# Side-chain swaps in a minibinder for a DUF3887 protein

The target is a DUF3887 domain-containing protein from Weeksellaceae, or possibly one domain of it.

Target sequence: MKQLLVFVFITMFGAFTFAQSQEALGRECIYHLFQKQDYKKVTSYFSEDFKKKLPEDKLAQTDQLLQALGEYKGIVEVNKDDKELYYYYVRFENQSMDVVIGFDKDNKISGLALKSEHKEFKSKK

Starting binder: MKKKKFGFKFYIYNKKTKKLTPLDGFFDLDDDEAIKEGKEEAEYLLKKMPNSKDLIPIPVFSF

A model of the two together, with the target as the first chain:
């Protein structure tokens, strides 16, 4: 009985670790996109279908966007909406942006959008 | 109401003020030809503005 409970907890910890990877994958994608400008690495996070929509040569248009935004400074906050979209509030030298990331069932990025308007999330008690 | 489409949306960058703002109505730019035509149309629209020399259209991905 005790040995079975320990086995279940180890399995649950392993599953929990994999479930947390979406937020971390989005943070890594944002880092490689805006700090490193390593567009090949960025597309490695994408689903196959999303790669067709946003290949690395189209991602390279980010170079012009970074000229406008200035140096990447980091992620101020992250929120998840009721549609399972991750909203990263990203600070740049000249302006902040919302970076919205969606994932598919295989934890590949299936959506990526930049928005100048910041979405406010309500605190519910 | 028509469904919102995805792809690229052009933003207006003002080089003088360093402000980046959205340019409405430029979704569904999901291939190279559509992006090129969208850029040309955006440049045409911005050219009519009194401070047009300071304005740059910048494609921003939206999904």
């Amino acid at each position: 009985m005790k040995q079975l409970l320990v086995f279940v907890f180890i399995t649950m910890f392993g599953a929990f670790t994999f479930a947390q990877s979406q937020e971390a994958l989005g943070r890594e994608c944002i880092y490689h996109l805006f700090q490193k400008q390593d567009y090949k690495k960025v597309t490695s996070y994408f689903s196959e279908d999303f790669k067709k929509k946003l290949p690395e040569d189209k991602l390279a248009q980010t170079d012009q966007l970074l000229q406008a935004l200035g140096e990447y400074k980091g992620i101020v906050e992250v929120n998840k909406d009721d549609k399972e979209l991750y909203y990263y509030y990203v600070r740049f030298e000249n302006q902040s942006m919302d970076v919205v990331i969606g994932f598919d069932k295989d934890n590949k990025i299936s959506g990526l959008a930049l928005k100048s308007e910041h979405k406010e999330f309500k605190s519910k008690k | 109401m028509k469904k919102k489409k995805f792809g690229f949306k052009f933003y207006i960058y003002n080089k003088k003020t360093k402000k980046l703002t959205p340019l409405d109505g430029f979704f569904d730019l999901d291939d190279d030809e559509a992006i090129k035509e969208g850029k040309e149309e955006a440049e045409y629209l911005l050219k009519k503005m009194p401070n047009s020399k300071d304005l740059i259209p910048i494609p921003v991905f939206s999904f």

Every structure and binding outcome here is computed by prediction, and none is measured.

## Lys19Leu + Phe61Met

Problem: With the starting binder as the baseline, what do Lys19Leu in its second strand and Phe61Met in its third do?

Solution: The pair is predicted to be deleterious. Binder Lys19 only grazes target Gln95, but Phe61 rests against target Leu54, Leu59, Leu112 and Leu114 and forms a backbone hydrogen bond with Leu114. The mutant cannot be placed confidently. Flexible methionine may fill this leucine cluster less well than a ring, though either swap could be responsible.

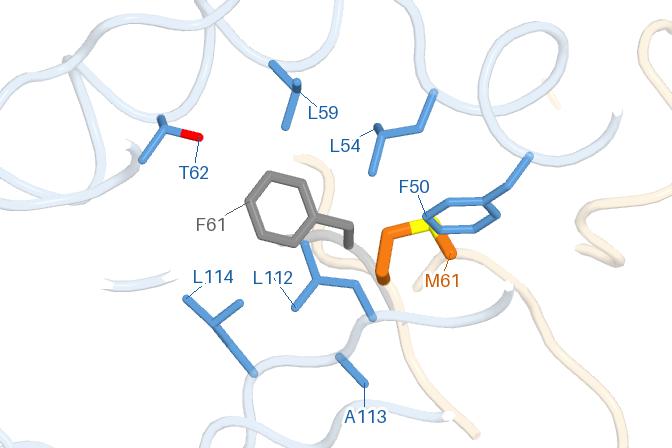
Phe61Met near target Leu54, Leu59, Leu112 and Leu114, with the old side chain gray, the new one orange and target residues blue. Dashes in these pictures mark polar contacts in a single prediction; the text follows the consensus of the predictions, so the two can differ.

## Phe61Val + Ser62Arg

Problem: How does the binder fare with Phe61Val and, in the adjoining loop, Ser62Arg?

Solution: Predicted affinity decreases. Valine offers the target's leucines much less surface than Phe61, while arginine puts bulk and charge where Ser62 brushes target Leu112 and Ala113. Either might explain why no reliable pose emerges.

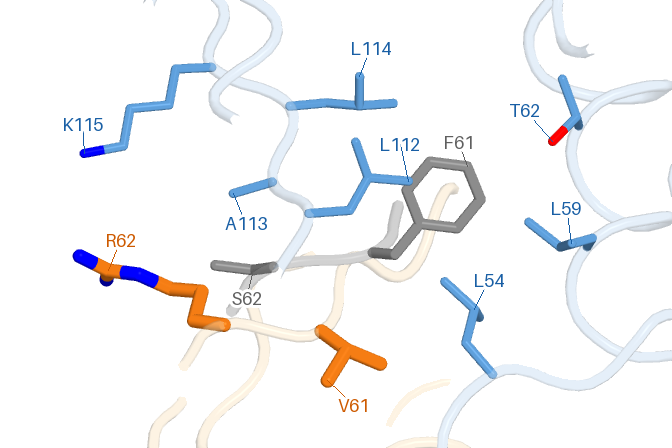
Phe61Val + Ser62Arg beside target Leu54, Leu59, Leu112, Ala113 and Leu114.

## Lys19Asp

Problem: What follows from reversing a charge in the binder's second strand with Lys19Asp?

Solution: This mutant is predicted to bind worse, and its placement is uncertain. Lysine's faint contact with target Gln95 does not explain that. Aspartate is generally a poor strand former, but the earlier leucine mutant also fell behind, so lysine itself may matter.

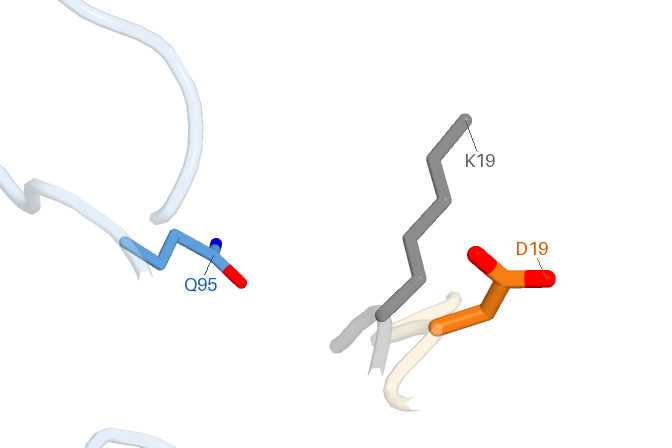
Lys19Asp next to target Gln95.

## Phe10Tyr + Lys36Glu

Problem: What is the effect of Phe10Tyr in the binder's first strand plus Lys36Glu in its helix?

Solution: The pair is predicted to be neutral, so the baseline stays. Neither position holds a steady target contact before or after. Elsewhere, binder Lys18, Leu29 and Phe63 gain packing on target Asn94, Lys53 and Leu85, respectively, while Val60 loses it on target Leu65 and Phe61 on target Leu112 and Leu114. These shifts may roughly cancel.

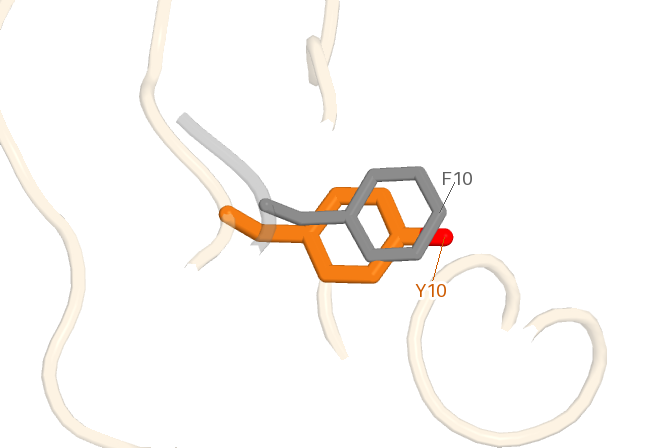
Phe10Tyr, with no target residue near enough to draw.

## Leu20Val + Ile58Met

Problem: How do Leu20Val and Ile58Met, in the binder's second and third strands, compare with the baseline?

Solution: They come out behind in the prediction. Binder Leu20 lies against target Leu69 and Met97, with a backbone hydrogen bond to Gln95, and Ile58 meets target Gln64 and Leu65. The mutant has no dependable pose. Both replacements are hydrophobic, which suggests that reach or shape matters at one or both sites.

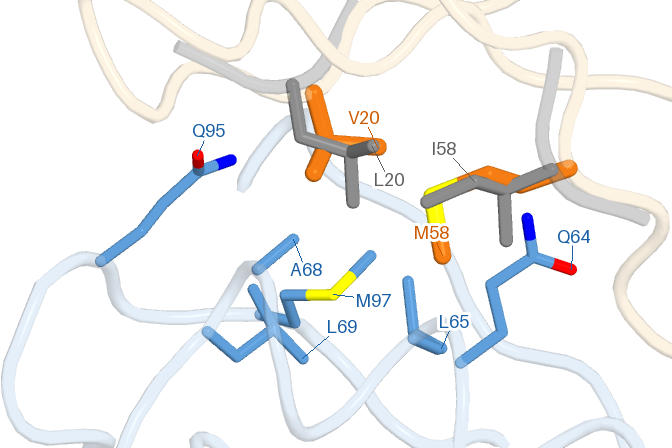
Leu20Val + Ile58Met with target Gln64, Leu65, Leu69, Gln95 and Met97.

## Tyr11Leu + Lys19Glu

Problem: What happens when the binder's first two strands receive Tyr11Leu and Lys19Glu?

Solution: The mutant scores below the baseline in the prediction and is not docked with confidence. Binder Tyr11 hydrogen-bonds to the backbone of target Leu114 and Ser116, which a leucine side chain cannot do. That is a plausible cause, but the mutant also gives up Lys19, whose replacement alone was already unfavorable.

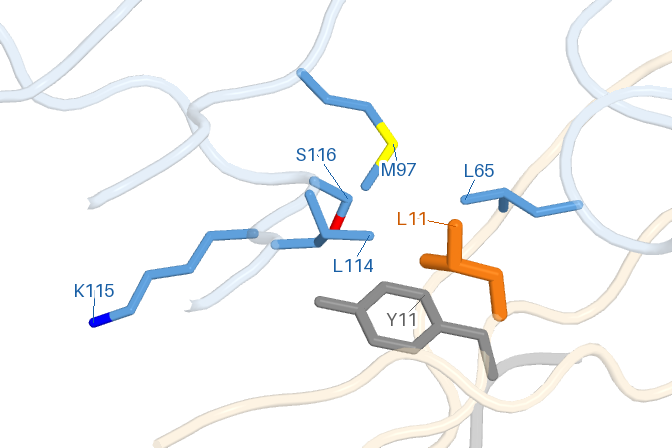
Tyr11Leu near target Leu114, Lys115 and Ser116.

## Pro59Ile + Phe63Pro

Problem: What comes of Pro59Ile in the binder's third strand together with Phe63Pro at its C-terminus?

Solution: Predicted binding is worse, with no trustworthy pose. Binder Pro59 only skims target Gln61 and Gln64, whereas Phe63 packs against target Phe50 and Gly111. The swaps free the backbone at one site and stiffen it while removing an aromatic ring at the other. Their effects cannot be separated.

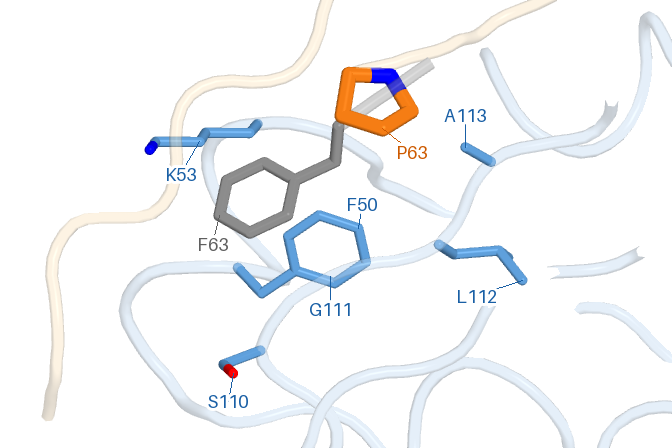
Phe63Pro, laid onto the earlier design's pose, near target Phe50 and Gly111.

## Phe63Leu

Problem: What does Phe63Leu do by itself at the binder's last residue?

Solution: The swap is predicted to be deleterious. Phenylalanine contacts target Phe50 and Gly111, but with leucine the binder finds no convincing placement. Hydrophobic character alone is apparently insufficient here.

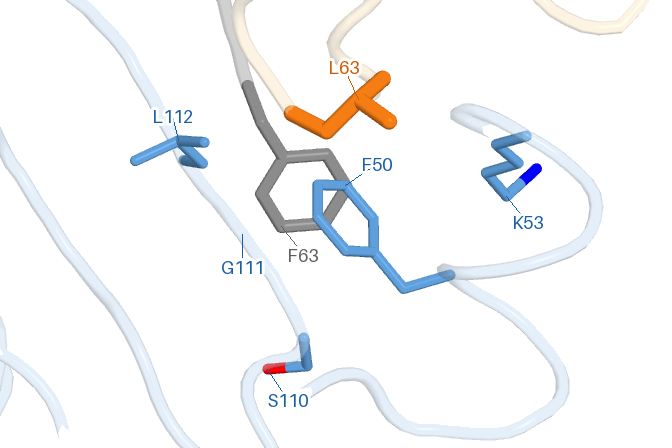
Phe63Leu beside target Phe50, Lys53 and Gly111.

## Pro57Tyr

Problem: How does the binder respond to Pro57Tyr in its third strand?

Solution: Predicted affinity drops. Binder Pro57 makes only glancing contact with target Gln64, yet the tyrosine mutant's pose is unresolved. So slight a contact hardly explains the result, and proline's restraint on the backbone may matter more.

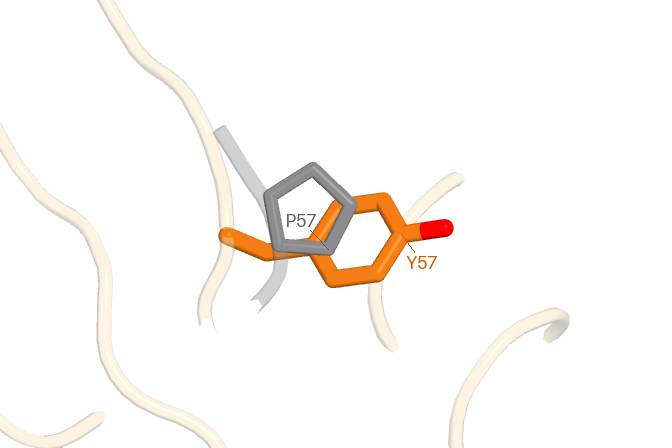
Pro57Tyr, with no target residue close enough to show.

## Pro57Val

Problem: What about a smaller side chain at that binder position, Pro57Val?

Solution: This mutant also comes out behind in the prediction, again without a secure pose. Valine is close to proline in size and usually suits strands, so bulk is an unlikely common cause. Both results fit a role for proline in shaping the binder.

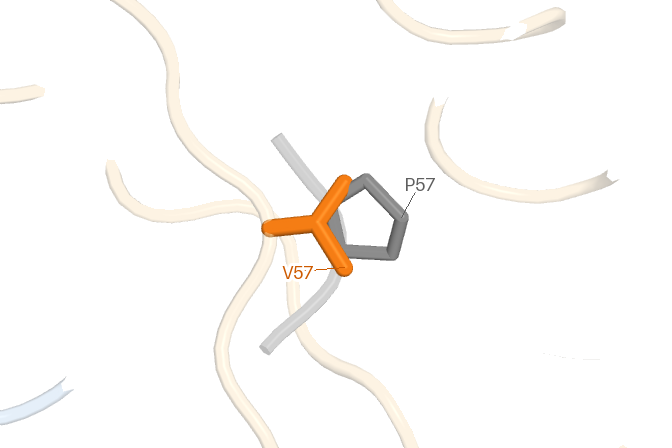
Pro57Val, with no target residue within drawing range.

## Tyr13Met + Ser62Leu

Problem: What results from Tyr13Met in the binder's first strand plus Ser62Leu in its terminal loop?

Solution: The mutant is predicted to bind worse, and its position on the target is unclear. Binder Tyr13 covers target Ala68, and Ser62 lightly touches target Leu112 and Ala113. Losing the flat ring could cost packing, or leucine could crowd position 62, as arginine might have. Neither swap is tested alone.

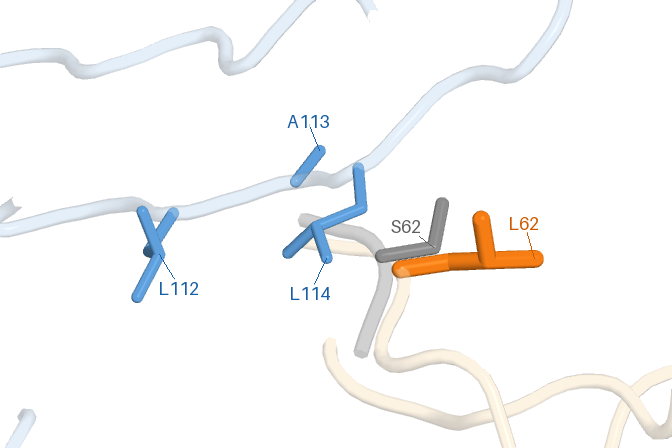
Ser62Leu alongside target Leu112, Ala113 and Leu114.

## Lys4Leu

Problem: What does Lys4Leu do in the binder's N-terminal loop?

Solution: The swap is predicted to be beneficial, and this mutant becomes the baseline. Lys4 has no steady partner, whereas Leu4 packs against target Leu85. Binder Met1 also gains contact with target Lys83, and Phe6 with target Gly111 and Leu112. A nonpolar side chain probably helps the loop settle onto the target's hydrophobic strand surface.

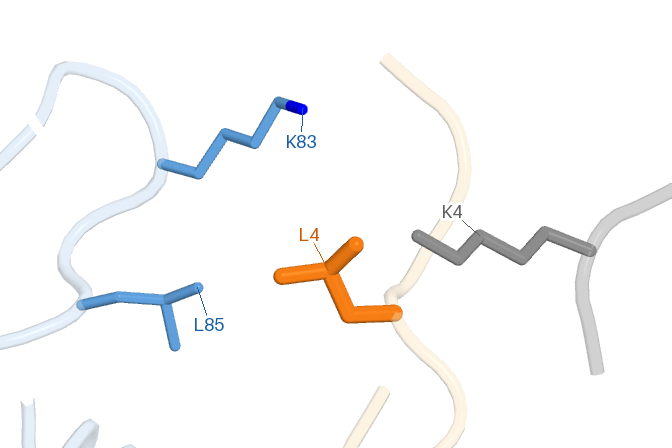
Lys4Leu near target Lys83 and Leu85, with the old binder laid onto the new pose.

## Leu29Ala + Leu45Ile

Problem: With Leu4 in place, what do Leu29Ala in a binder loop and Leu45Ile in its helix do?

Solution: Predicted affinity increases greatly, and both swaps enter the baseline. Binder Leu29 packs against target Phe50, Lys53 and Leu54, with a backbone hydrogen bond to Lys58, while Ala29 merely grazes Lys53 and Lys58. Binder Phe6 leaves target Gly111 and Leu112 and takes over the Phe50, Lys53 and Leu54 patch, and Met1 loses target Lys83.

Alanine may make room for a ring that suits this patch better. Position 45 has no steady target contact in either form, but an effect through the fold remains possible, so the credit belongs to the pair.

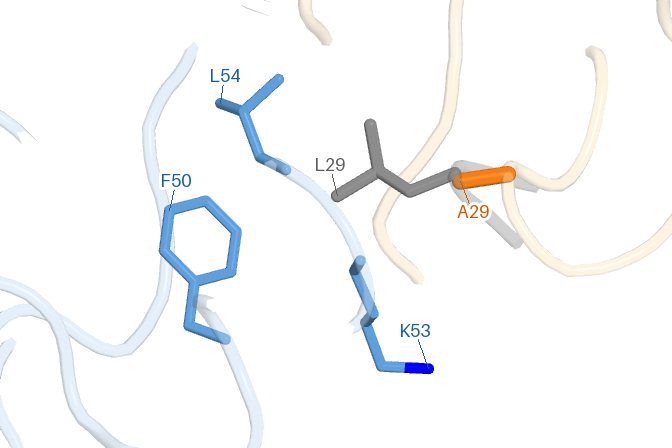
Leu29Ala beside target Phe50, Lys53 and Leu54.

## Phe6Met + Ile58Trp

Problem: How does this baseline respond to Phe6Met in the N-terminal loop and Ile58Trp in the third strand?

Solution: The mutant scores far below it in the prediction, with no credible pose. Methionine removes the binder's ring from target Phe50, Lys53 and Leu54, and tryptophan may be too large where Ile58 meets target Gln64 and Leu65. Either swap could account for the loss.

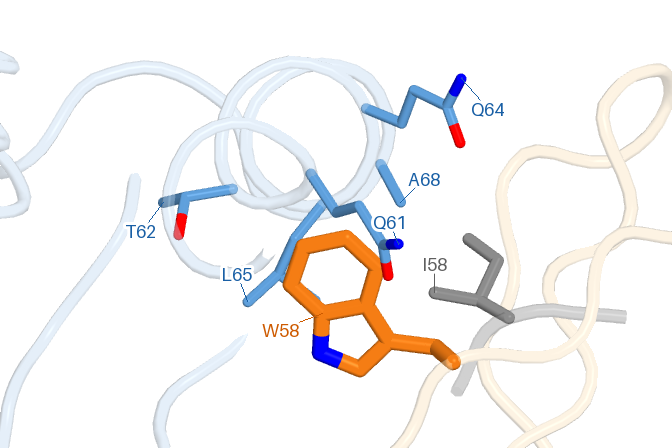
Ile58Trp near target Gln61, Gln64, Leu65 and Ala68.

## Phe63Leu on the updated baseline

Problem: What does Phe63Leu do in a binder that now carries Leu4, Ala29 and Ile45?

Solution: It is predicted to be strongly deleterious. In this baseline, binder Phe63 packs against target Leu85, Val100, Gly111, Leu112 and Ala113, and its backbone hydrogen-bonds to target Lys115. Leu63 keeps only the Ala113 contact, suggesting that its shape fits this hydrophobic surface poorly.

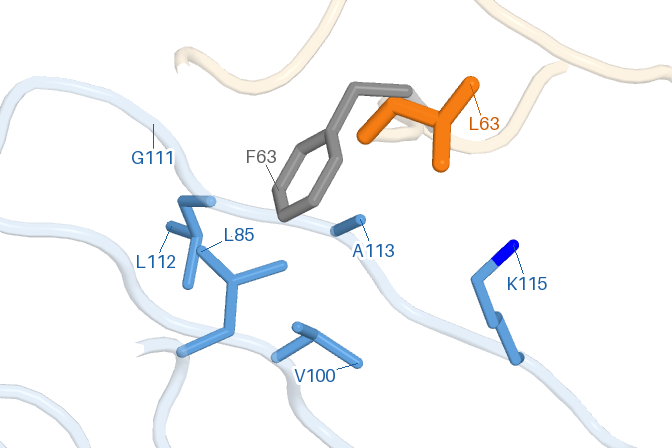
Phe63Leu with target Leu85, Val100, Gly111, Leu112 and Ala113.

## Leu4Asn + Phe63Pro

Problem: What follows from changing both ends of the binder with Leu4Asn and Phe63Pro?

Solution: Predicted affinity decreases sharply, and the pose becomes unreliable. Binder Leu4 touches target Leu85 only lightly in this baseline, and polar asparagine seems a poor partner for it. Proline probably cannot match Phe63's reach across target Leu85, Val100 and Ala113. The share of each swap is unknown.

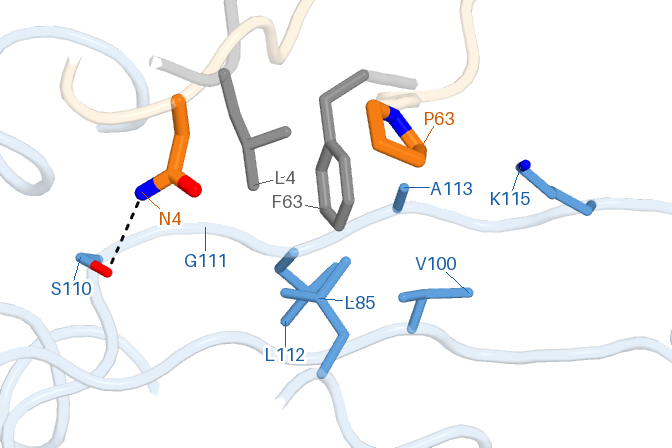
Leu4Asn + Phe63Pro near target Leu85, Val100, Gly111 and Ala113.

## Leu46Ile + Phe63Ile

Problem: How does the binder fare with Leu46Ile in its helix and Phe63Ile at its C-terminus?

Solution: The pair comes out ahead in the prediction and joins the baseline. Binder Ile63 retains phenylalanine's packing on target Leu85, Val100, Gly111, Leu112 and Ala113, though the hydrogen bond to Lys115 goes, as does binder Tyr11's packing on target Ser116. Position 46 has no steady target contact before or after.

Isoleucine branches closer to the backbone than leucine, which may let it fit here. The contacts show no clear gain, however, and Leu46Ile may contribute.

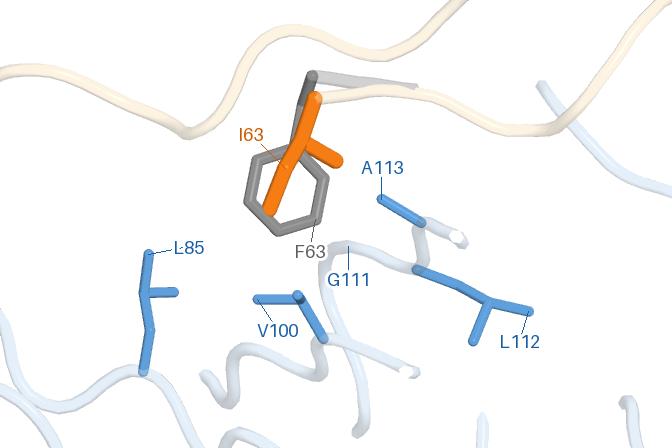
Phe63Ile against target Leu85, Val100, Gly111, Leu112 and Ala113.

## Leu20Phe + Phe61Tyr

Problem: What do Leu20Phe and Phe61Tyr do in the binder's second and third strands?

Solution: The mutant is predicted to bind much worse and cannot be positioned with confidence. Binder Leu20 sits against target Ala68 and Leu69, where a ring may be too bulky. Phe61 nestles among target Leu54, Leu59, Thr62, Leu112 and Leu114, where tyrosine could bury a hydroxyl without a partner. Either or both may be at fault.

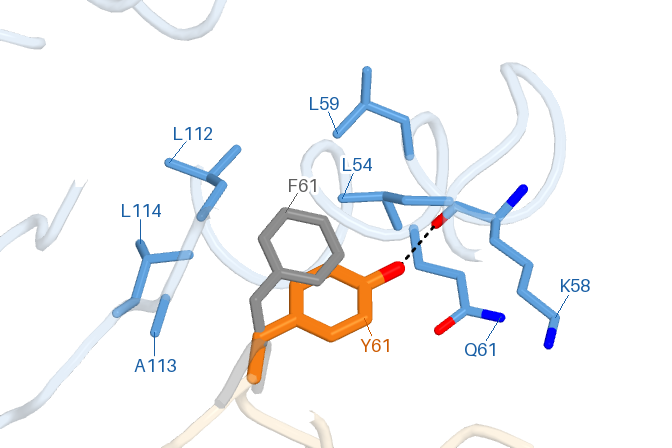
Phe61Tyr near target Leu54, Leu59, Leu112 and Leu114.

## The resulting design

The best design carries Lys4Leu + Leu29Ala + Leu45Ile + Leu46Ile + Phe63Ile. It is predicted to bind far better than the starting binder, with a confidently modelled interface.

Final binder: MKKLKFGFKFYIYNKKTKKLTPLDGFFDADDDEAIKEGKEEAEYIIKKMPNSKDLIPIPVFSI

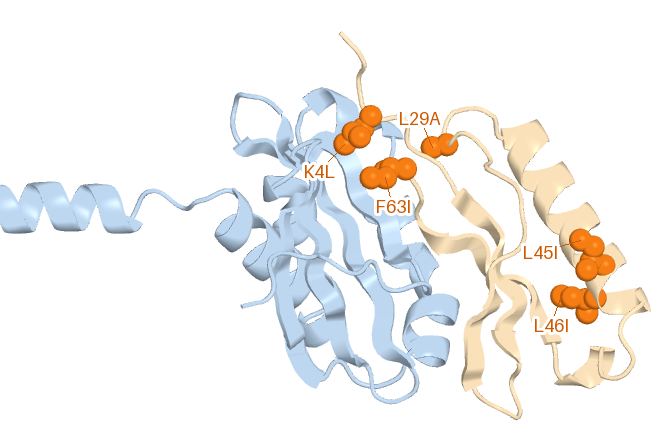
The whole final complex, with the target pale blue, the binder pale orange and side chains that differ from the start as orange spheres.

## What this target wants from a binder

The predictions favor a hydrophobic interface built around the binder's third strand. Phe61 sits among target Leu54, Leu59, Leu112 and Leu114 and pairs its backbone with Leu114. Ile58 and Val60 cover target Leu65, while Leu20 and Tyr13 extend the packing to target Ala68, with Leu20 also reaching Leu69.

At the binder's ends, the predictions favor leucine at position 4, against target Leu85 and Gly102, and isoleucine or phenylalanine at 63, over target Leu85, Val100 and Ala113. Phe6 covers target Phe50, Lys53 and Leu54, apparently helped by a small residue at 29. Ile45 and Ile46 accompany predicted gains but are never tested alone.

Polar contacts complete the modelled interface. Binder Tyr11 hydrogen-bonds to the backbone of target Ser116, and Leu20's backbone to target Gln95. Binder Lys3 and Asp30 form salt bridges with target Asp49 and Lys53, respectively.

Single swaps argue against leucine at binder position 63, aspartate at 19, and tyrosine or valine in place of Pro57. Paired swaps, less conclusively, argue against replacing Phe6, Tyr11, Tyr13, Leu20, Ile58 or Phe61, enlarging Ser62, or putting proline at 63. Overall, the predictions favor nonpolar side chains matched in shape to each patch, and give no support to simply adding bulk.